Student: The target is a DUF1827 domain-containing protein from Ligilactobacillus: MIQRELIASPVHFIKVYTLGNSKVVYKKKHDFSEIVISNKIRPITQKEIDFVKTKLLADKAADATVTAQGNLVEINLEN

The starting minibinder is: SSEEELKAKIKRILEEVRELAEKNGYSEDAVDSVEFYAYGLQDSEDYEEALESLLDEIESVLGVDLRAEFGLA

Here is the predicted structure of the unmutated complex.
């Protein structure tokens, strides 16, 4: 999968990753980070959530808020 | 089991990718993309297909051919 970085301003990026049949979209703005995990055919597993949180947020993963709605999970971290 | 063998193989491949990244200066974004891809393959029931897919993706993203070290042949 080719990652495309969109820079609309100096404090924004959007990164997209392939995780099996799931899609991960990591958007970072000046004041917060938003990660969306989605899957078209099944719910997001806790293993997927834990891996993505730890990989992208590292030691700040514990500070993030997770909102899970079946096939879509949002992970939000505020500065 | 075949699943345990695949996970161990992927772990070894990613260790090599990380070492090469430090040595050759691969971007963090490229290495992250490979690691996400590999994580999604670790539960595959088809060992050979998963291994070939990972090695192909590593070559596509990083430009490095690891088949001699980790391939089936």
């Amino acid at each position: 999968m080719i990652q495309r970085e969109l820079i609309a301003s100096p404090v924004h990026f959007i990164k997209v990753y392939t995780l099996g049949n799931s899609k991960v979209v990591y958007k970072k703005k000046h004041d917060f980070s938003e990660i969306v995990i989605s899957n078209k055919i099944r719910p997001i597993t806790q293993k997927e959530i834990d891996f993505v949180k730890t990989k992208l947020l590292a030691d700040k993963a514990a500070d993030a808020t997770v909102t899970a709605q079946g096939n879509l999970v949002e992970i939000n971290l505020e500065n | 089991s075949s699943e345990e063998e695949l996970k161990a193989k992927i772990k070894r491949i990613l260790e090599e990718v990380r070492e090469l990244a430090e040595k050759n200066g691969y971007s963090e974004d490229a290495v992250d993309s490979v690691e996400f891809y590999a994580y999604g393959l670790q539960d595959s029931e088809d060992y050979e297909e998963a291994l070939e897919s990972l090695l192909d993706e590593i070559e596509s993203v990083l430009g490095v051919d690891l088949r001699a070290e980790f391939g089936l042949a």

Tutor: All structures and binding outcomes here are computed predictions, not measurements.

Student: The first binder variant is p.Ser33Trp + p.Glu35Gln + p.Asp43Trp. Ser33 grazes target Tyr17, while Glu35 and Asp43 form salt bridges with target Lys55 and Lys47, respectively. What happens?

Tutor: Predicted affinity is lower, with no reliable binding pose. Removing both acidic partners of those lysines may contribute.

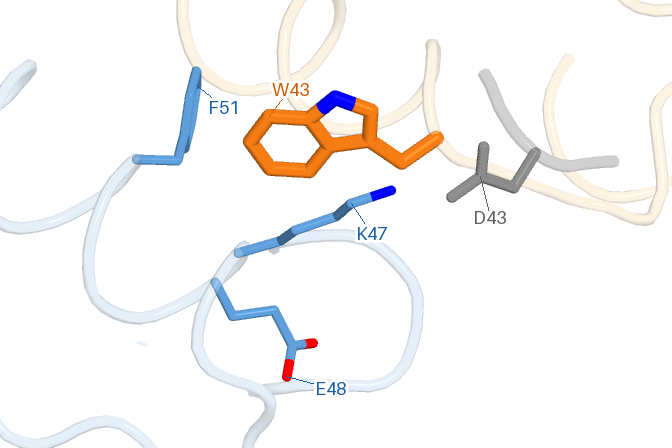
The p.Asp43Trp substitution, old side chain gray and new orange, with target Lys47, Glu48 and Phe51 in blue. These views use one predicted model apiece and draw its polar contacts as dashes; only those that persist from model to model count as bonds in the text.

Student: What about p.Asp29Leu + p.Glu35Arg + p.Phe36Gln? The acids pair with target Lys15 and Lys55, and Phe36 rests against target Tyr17, Leu19, Phe51, Lys55 and Leu56.

Tutor: A large predicted loss, and the binder's placement is uncertain. Polar glutamine probably suits that greasy patch poorly, and arginine may repel Lys55.

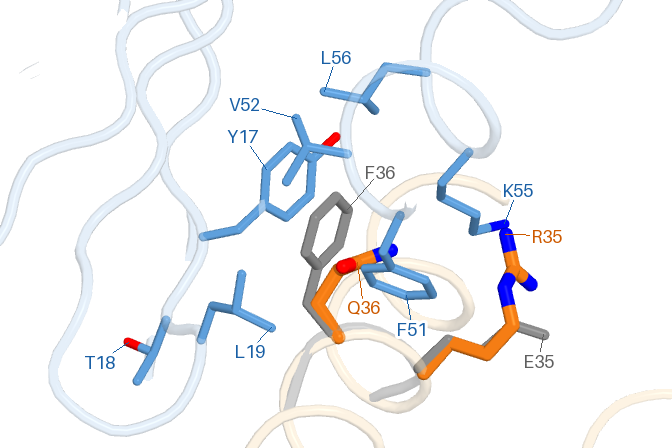
The p.Phe36Gln + p.Glu35Arg substitutions, overlaid on the earlier pose, with target Tyr17, Phe51 and Lys55.

Student: And p.Asp32Thr alone? Asp32 touches target Tyr17 and pairs with target Lys55.

Tutor: It is predicted to be harmless, but the starting design remains the incumbent. Thr32 keeps the Tyr17 contact, and binder Ser33 settles against that ring too. The lost salt bridge seems dispensable.

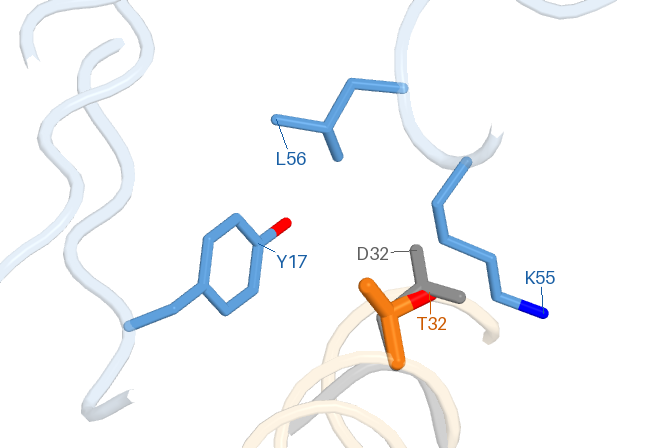
The p.Asp32Thr substitution beside target Tyr17, Lys55 and Leu56.

Student: Next is p.Asp29Val + p.Glu35Asp + p.Glu57Asn. Asp29 and Glu35 pair with their target lysines, while Glu57 has no stable target contact.

Tutor: A predicted loss, without a dependable pose. Valine cannot form the salt bridge to target Lys15, which may matter, though no substitution is isolated.

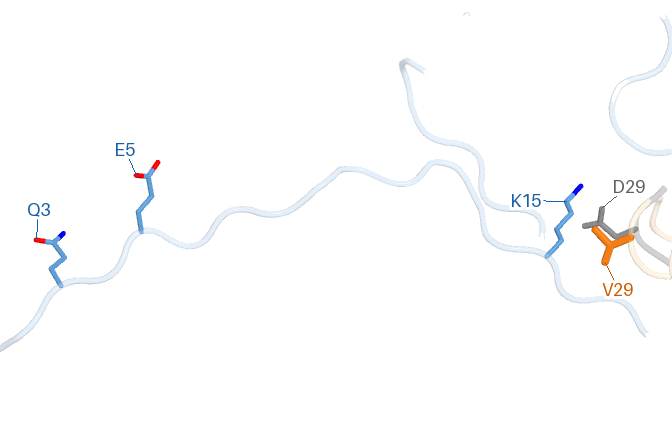
The p.Asp29Val substitution with target Gln3, Glu5 and Lys15.

Student: How does p.Asp32Glu + p.Tyr39Ile + p.Glu57Tyr fare? Asp32 meets target Tyr17 and Lys55, Tyr39 lies against target Leu19 and Phe51, and Glu57 has no target partner.

Tutor: It is predicted to be harmful. No clear pose emerges, but branched isoleucine may fit against Phe51 less well than a flat ring.

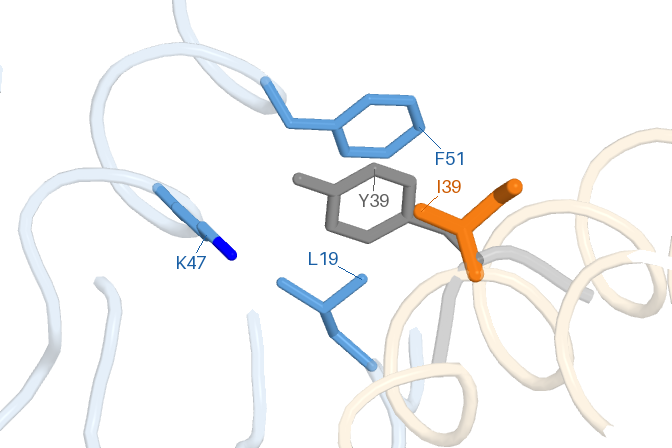
The p.Tyr39Ile substitution with target Leu19, Lys47 and Phe51.

Student: What of p.Asp32Thr + p.Phe36Met + p.Ser53Arg? Asp32 meets target Tyr17 and Lys55, Phe36 covers the hydrophobic patch, and Ser53 makes no lasting target contact.

Tutor: A predicted gain, making this the incumbent. Thr32 and Ser33 touch target Tyr17, while Met36 contacts target Tyr17, Leu19, Phe51 and Leu56. Since p.Asp32Thr alone is neutral, flexible methionine may fit better, although Arg53 could contribute despite lacking a steady contact.

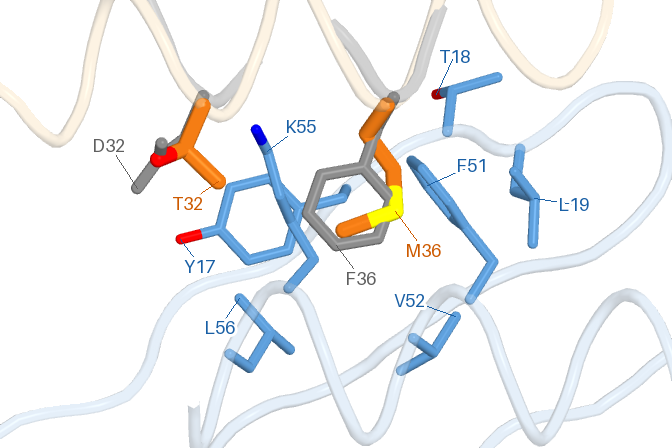
The p.Phe36Met + p.Asp32Thr substitutions with target Tyr17, Leu19, Phe51 and Leu56.

Student: Then p.Asp29Trp + p.Tyr37Asn + p.Gln42Asp? Asp29 pairs with target Lys15, Tyr37 touches target Thr18 and shares a backbone hydrogen bond with it, and Gln42 brushes target Lys47.

Tutor: Predicted affinity is lower, and the pose is unresolved. Tryptophan may be too bulky at 29, but the cause is unclear.

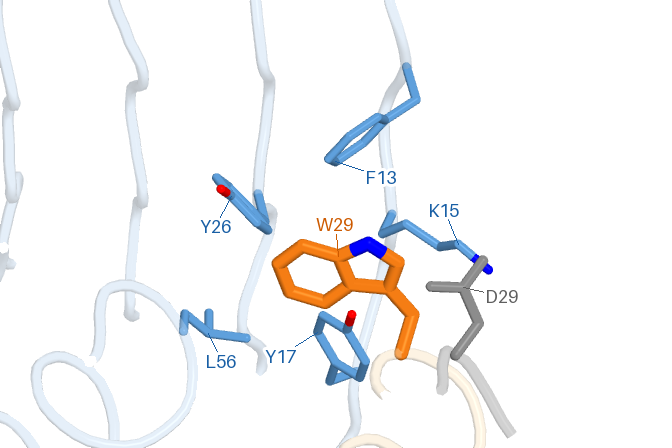
The p.Asp29Trp substitution near target Phe13, Lys15 and Tyr17.

Student: And p.Glu15Ala + p.Asp29Tyr + p.Tyr39Phe? Binder Glu15 has no steady target partner, Asp29 pairs with target Lys15, and Tyr39 meets target Leu19, Lys47 and Phe51.

Tutor: A large predicted gain, and all three carry forward. Tyr29 lies against target Lys15 and Tyr17 and hydrogen-bonds to the target's Val16 backbone. Phe39 keeps the same neighbours, Ala15 has none on the target, and Met36 trades target Leu19 for Val52 and Lys55. Tyr29's added contacts are a plausible cause, though it is not changed alone.

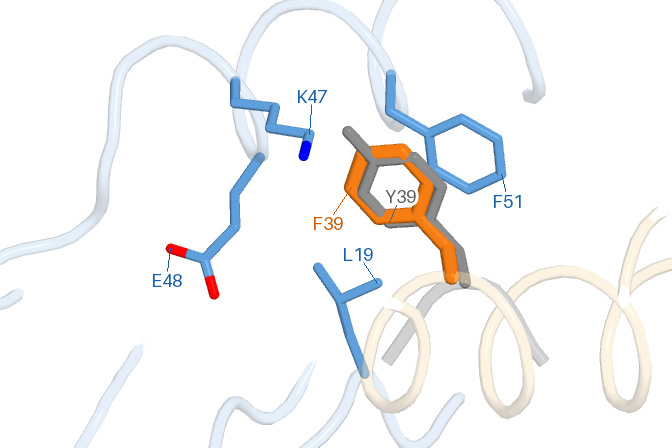
The p.Tyr39Phe substitution with target Leu19, Lys47 and Phe51.

Student: What about p.Tyr29Glu + p.Ser33Tyr + p.Tyr37Ser? Tyr29 has those contacts, Ser33 touches target Tyr17, and Tyr37 meets target Thr18.

Tutor: Predicted affinity is much lower. Glu29 forms a salt bridge with target Lys15 but loses Tyr17 and Val16. Tyr33 still touches Tyr17, and Ser37 retains only the backbone bond. Charge pairing apparently cannot replace the lost contacts.

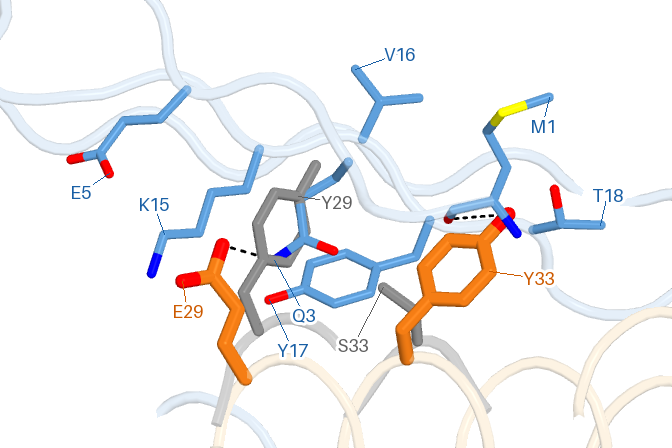
The p.Tyr29Glu + p.Ser33Tyr substitutions with target Lys15, Val16 and Tyr17.

Student: Next comes p.Met36Val + p.Phe39Ile + p.Glu57Lys. Met36 and Phe39 cover the patch around target Phe51, while Glu57 has no target partner.

Tutor: A large predicted loss, with no trustworthy pose. These beta-branched residues probably reach less far and may suit the binder's helix less well.

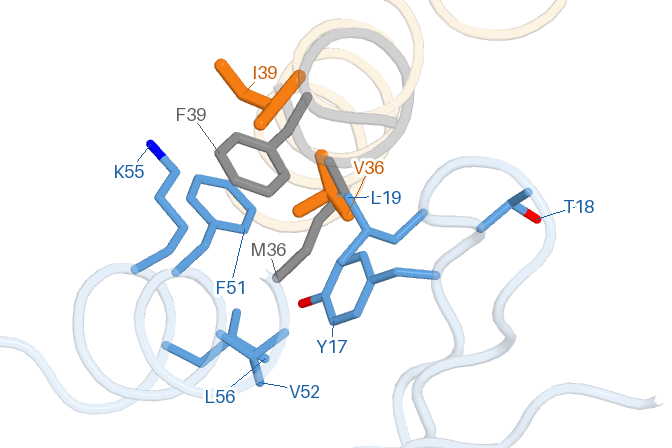
The p.Met36Val + p.Phe39Ile substitutions with target Tyr17, Leu19 and Phe51.

Student: And p.Glu35Trp alone, replacing the acid paired with target Lys55?

Tutor: It is predicted to be very harmful. Trp35 leans on Lys55 without a salt bridge. Its large double ring may fit awkwardly, though the contacts do not establish that.

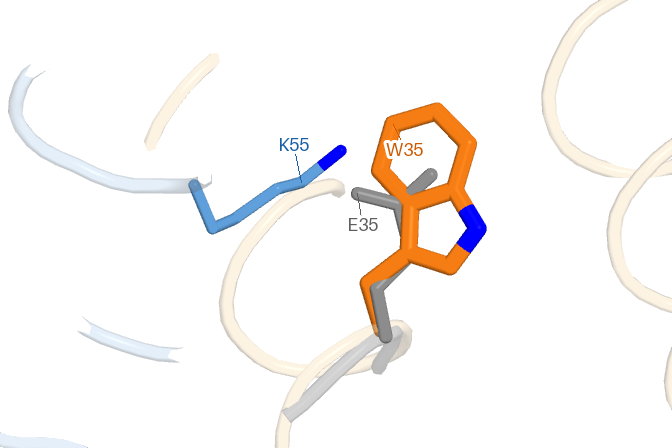
The p.Glu35Trp substitution beside target Lys55.

Student: How about p.Arg18Asp + p.Ser33His + p.Phe39Glu? Binder Arg18 sits near the like-charged target Lys55, Ser33 touches target Tyr17, and Phe39 meets target Leu19, Lys47 and Phe51.

Tutor: A predicted loss. Asp18 removes the like-charge pairing, but His33 only skims target Val16 and Tyr17, and Glu39 loses Lys47. A carboxylate against Leu19 and Phe51 is probably costly.

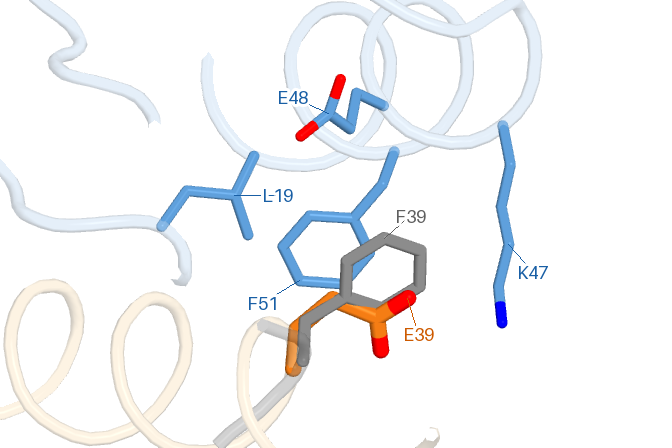
The p.Phe39Glu substitution with target Leu19, Lys47, Glu48 and Phe51.

Student: What does p.Ser33Tyr do alone, at the contact with target Tyr17?

Tutor: Predicted affinity is about unchanged, so the incumbent stays. Tyr33 keeps that contact and adds a hydrogen bond to target Thr18, without evident benefit. This suggests that p.Tyr29Glu, p.Tyr37Ser or both drive the loss when they accompany it.

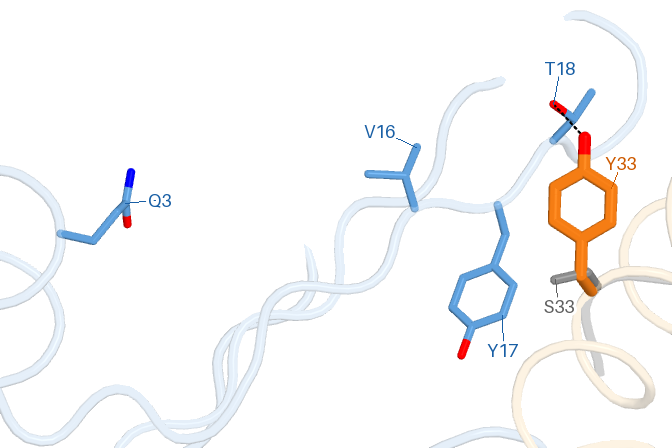
The p.Ser33Tyr substitution with target Val16, Tyr17 and Thr18.

Student: And p.Ser33Glu + p.Gln42Ile + p.Glu57Asp? Ser33 touches target Tyr17, Gln42 grazes target Lys47, and Glu57 has no lasting target contact.

Tutor: Predicted affinity is lower. Glu33 still meets Tyr17, and neither Ile42 nor Asp57 engages the target. These small differences do not explain the loss.

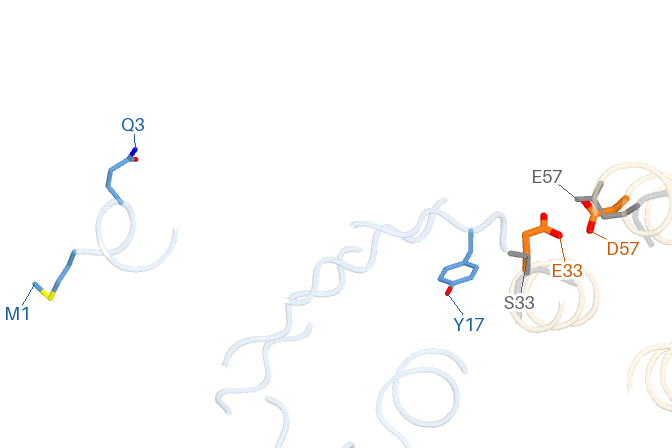
The p.Ser33Glu + p.Glu57Asp substitutions with target Met1, Gln3 and Tyr17.

Student: Then p.Tyr37Trp + p.Phe39Val + p.Glu57Lys? Tyr37 meets target Thr18, Phe39 touches target Leu19, Lys47 and Phe51, and Glu57 remains unengaged.

Tutor: A large predicted loss. Trp37 preserves the Thr18 contacts and Lys57 makes none, while Val39 no longer reaches Lys47. Again, position 39 seems to favor a ring.

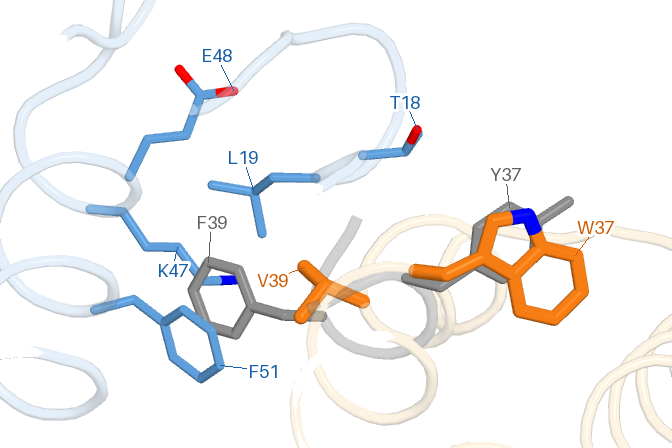
The p.Phe39Val + p.Tyr37Trp substitutions with target Thr18, Leu19, Lys47 and Phe51.

Student: What about p.Glu35Phe, at the salt bridge with target Lys55?

Tutor: It is predicted to be harmless, though the incumbent keeps Glu35. Phe35 rests against Lys55, so the charge appears replaceable, and tryptophan's penalty more likely reflects size or shape.

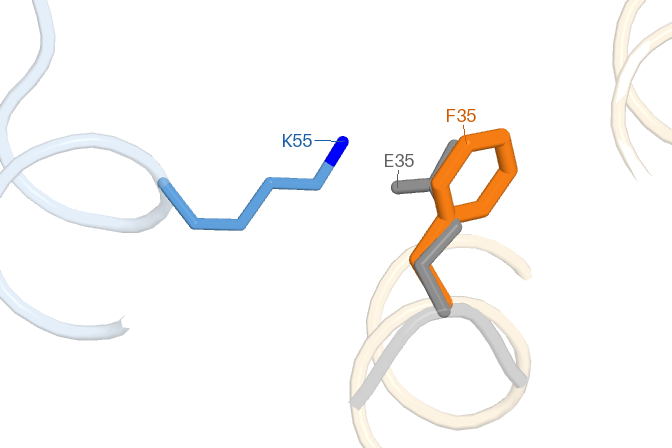
The p.Glu35Phe substitution beside target Lys55.

Student: And p.Tyr37Asp? Tyr37 lies against target Thr18, their backbones hydrogen-bonded.

Tutor: Predicted affinity is higher, giving a new incumbent. Asp37 keeps both interactions and hydrogen-bonds to the backbone of target Gly20. Binder Arg53 bonds to that backbone too, binder Leu41 touches Gly20, and Met36 shifts from target Val52 and Lys55 back to Leu19. The smaller residue probably lets the binder nestle against the Gly20 loop.

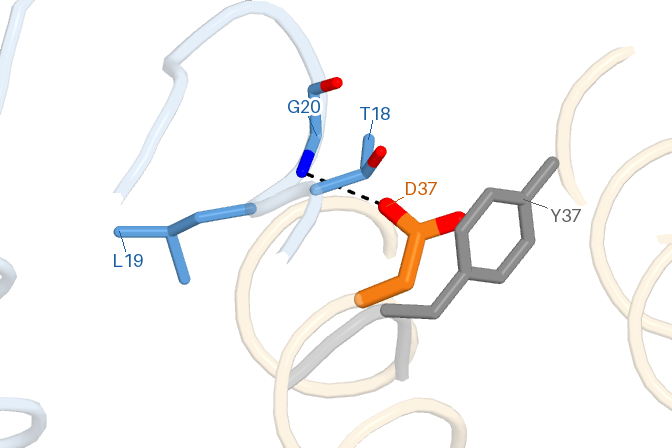
The p.Tyr37Asp substitution with target Thr18, Leu19 and Gly20.

Student: How does p.Ala30Gly + p.Glu35Val + p.Met36Leu fare? Ala30 has no steady target contact, Glu35 pairs with target Lys55, and Met36 covers the hydrophobic patch.

Tutor: It is predicted to be very harmful, leaving no credible pose. Glycine and valine may weaken the helix, and leucine may fit less well than methionine.

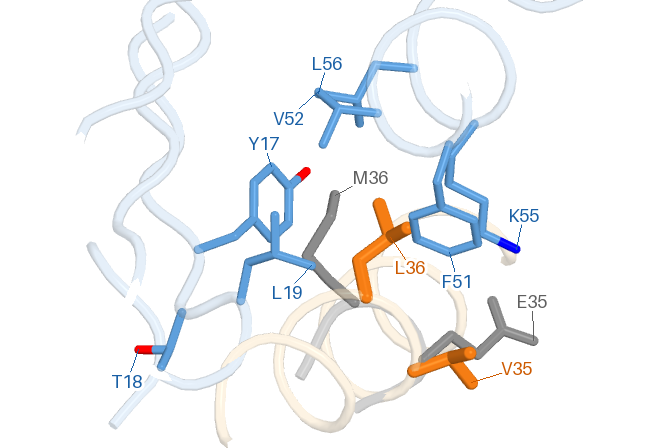
The p.Met36Leu + p.Glu35Val substitutions, overlaid on the earlier pose, with target Tyr17, Phe51 and Lys55.

Student: And p.Tyr29Met + p.Arg53Lys + p.Val61Arg? Tyr29 engages target Lys15, Val16 and Tyr17, Arg53 bonds to target Gly20, and Val61 has no stable target partner.

Tutor: Predicted affinity is much lower, and placement is uncertain. Methionine lacks tyrosine's ring and hydroxyl, and lysine may not reproduce arginine's hydrogen bond, but the effects cannot be separated.

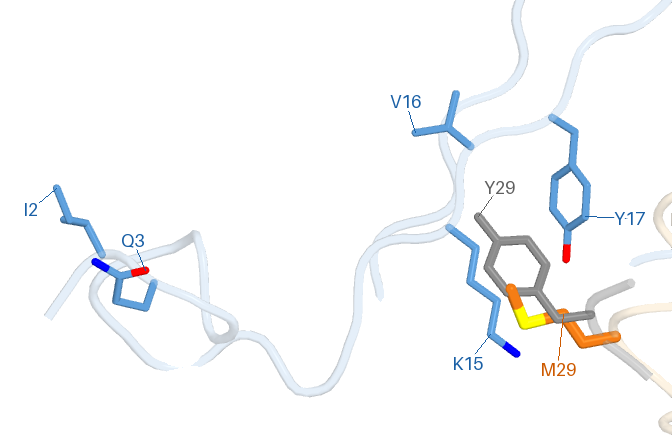
The p.Tyr29Met substitution with target Lys15, Val16 and Tyr17.

Student: Which design is best overall?

Tutor: The incumbent carrying p.Glu15Ala + p.Asp29Tyr + p.Asp32Thr + p.Phe36Met + p.Tyr37Asp + p.Tyr39Phe + p.Ser53Arg, with a confidently modelled interface and a large predicted gain over the start: SSEEELKAKIKRILAEVRELAEKNGYSEYAVTSVEMDAFGLQDSEDYEEALERLLDEIESVLGVDLRAEFGLA

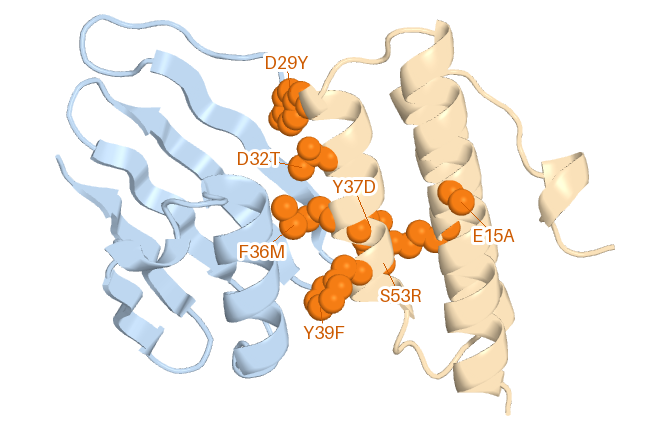
The final complex, target pale blue and binder pale orange, with side chains that differ from the start as orange spheres.

Student: So what does this target want from a binder?

Tutor: The predictions favor an interface carried by the binder's second helix. They favor tyrosine at 29 along target Lys15 to Tyr17, and methionine at 36 and phenylalanine at 39 on the hydrophobic patch around target Leu19 and Phe51. Aspartate at 37, the only substitution with a predicted gain in isolation, joins binder Arg53 in bonding to the target's Gly20 backbone.

There is some latitude elsewhere: aspartate or threonine at 32, serine or tyrosine at 33, and glutamate or phenylalanine at 35. The predictions argue against tryptophan at 35 and, less certainly because those substitutions come in combinations, against replacing Tyr29 or putting branched aliphatic or strongly polar side chains at 36 and 39.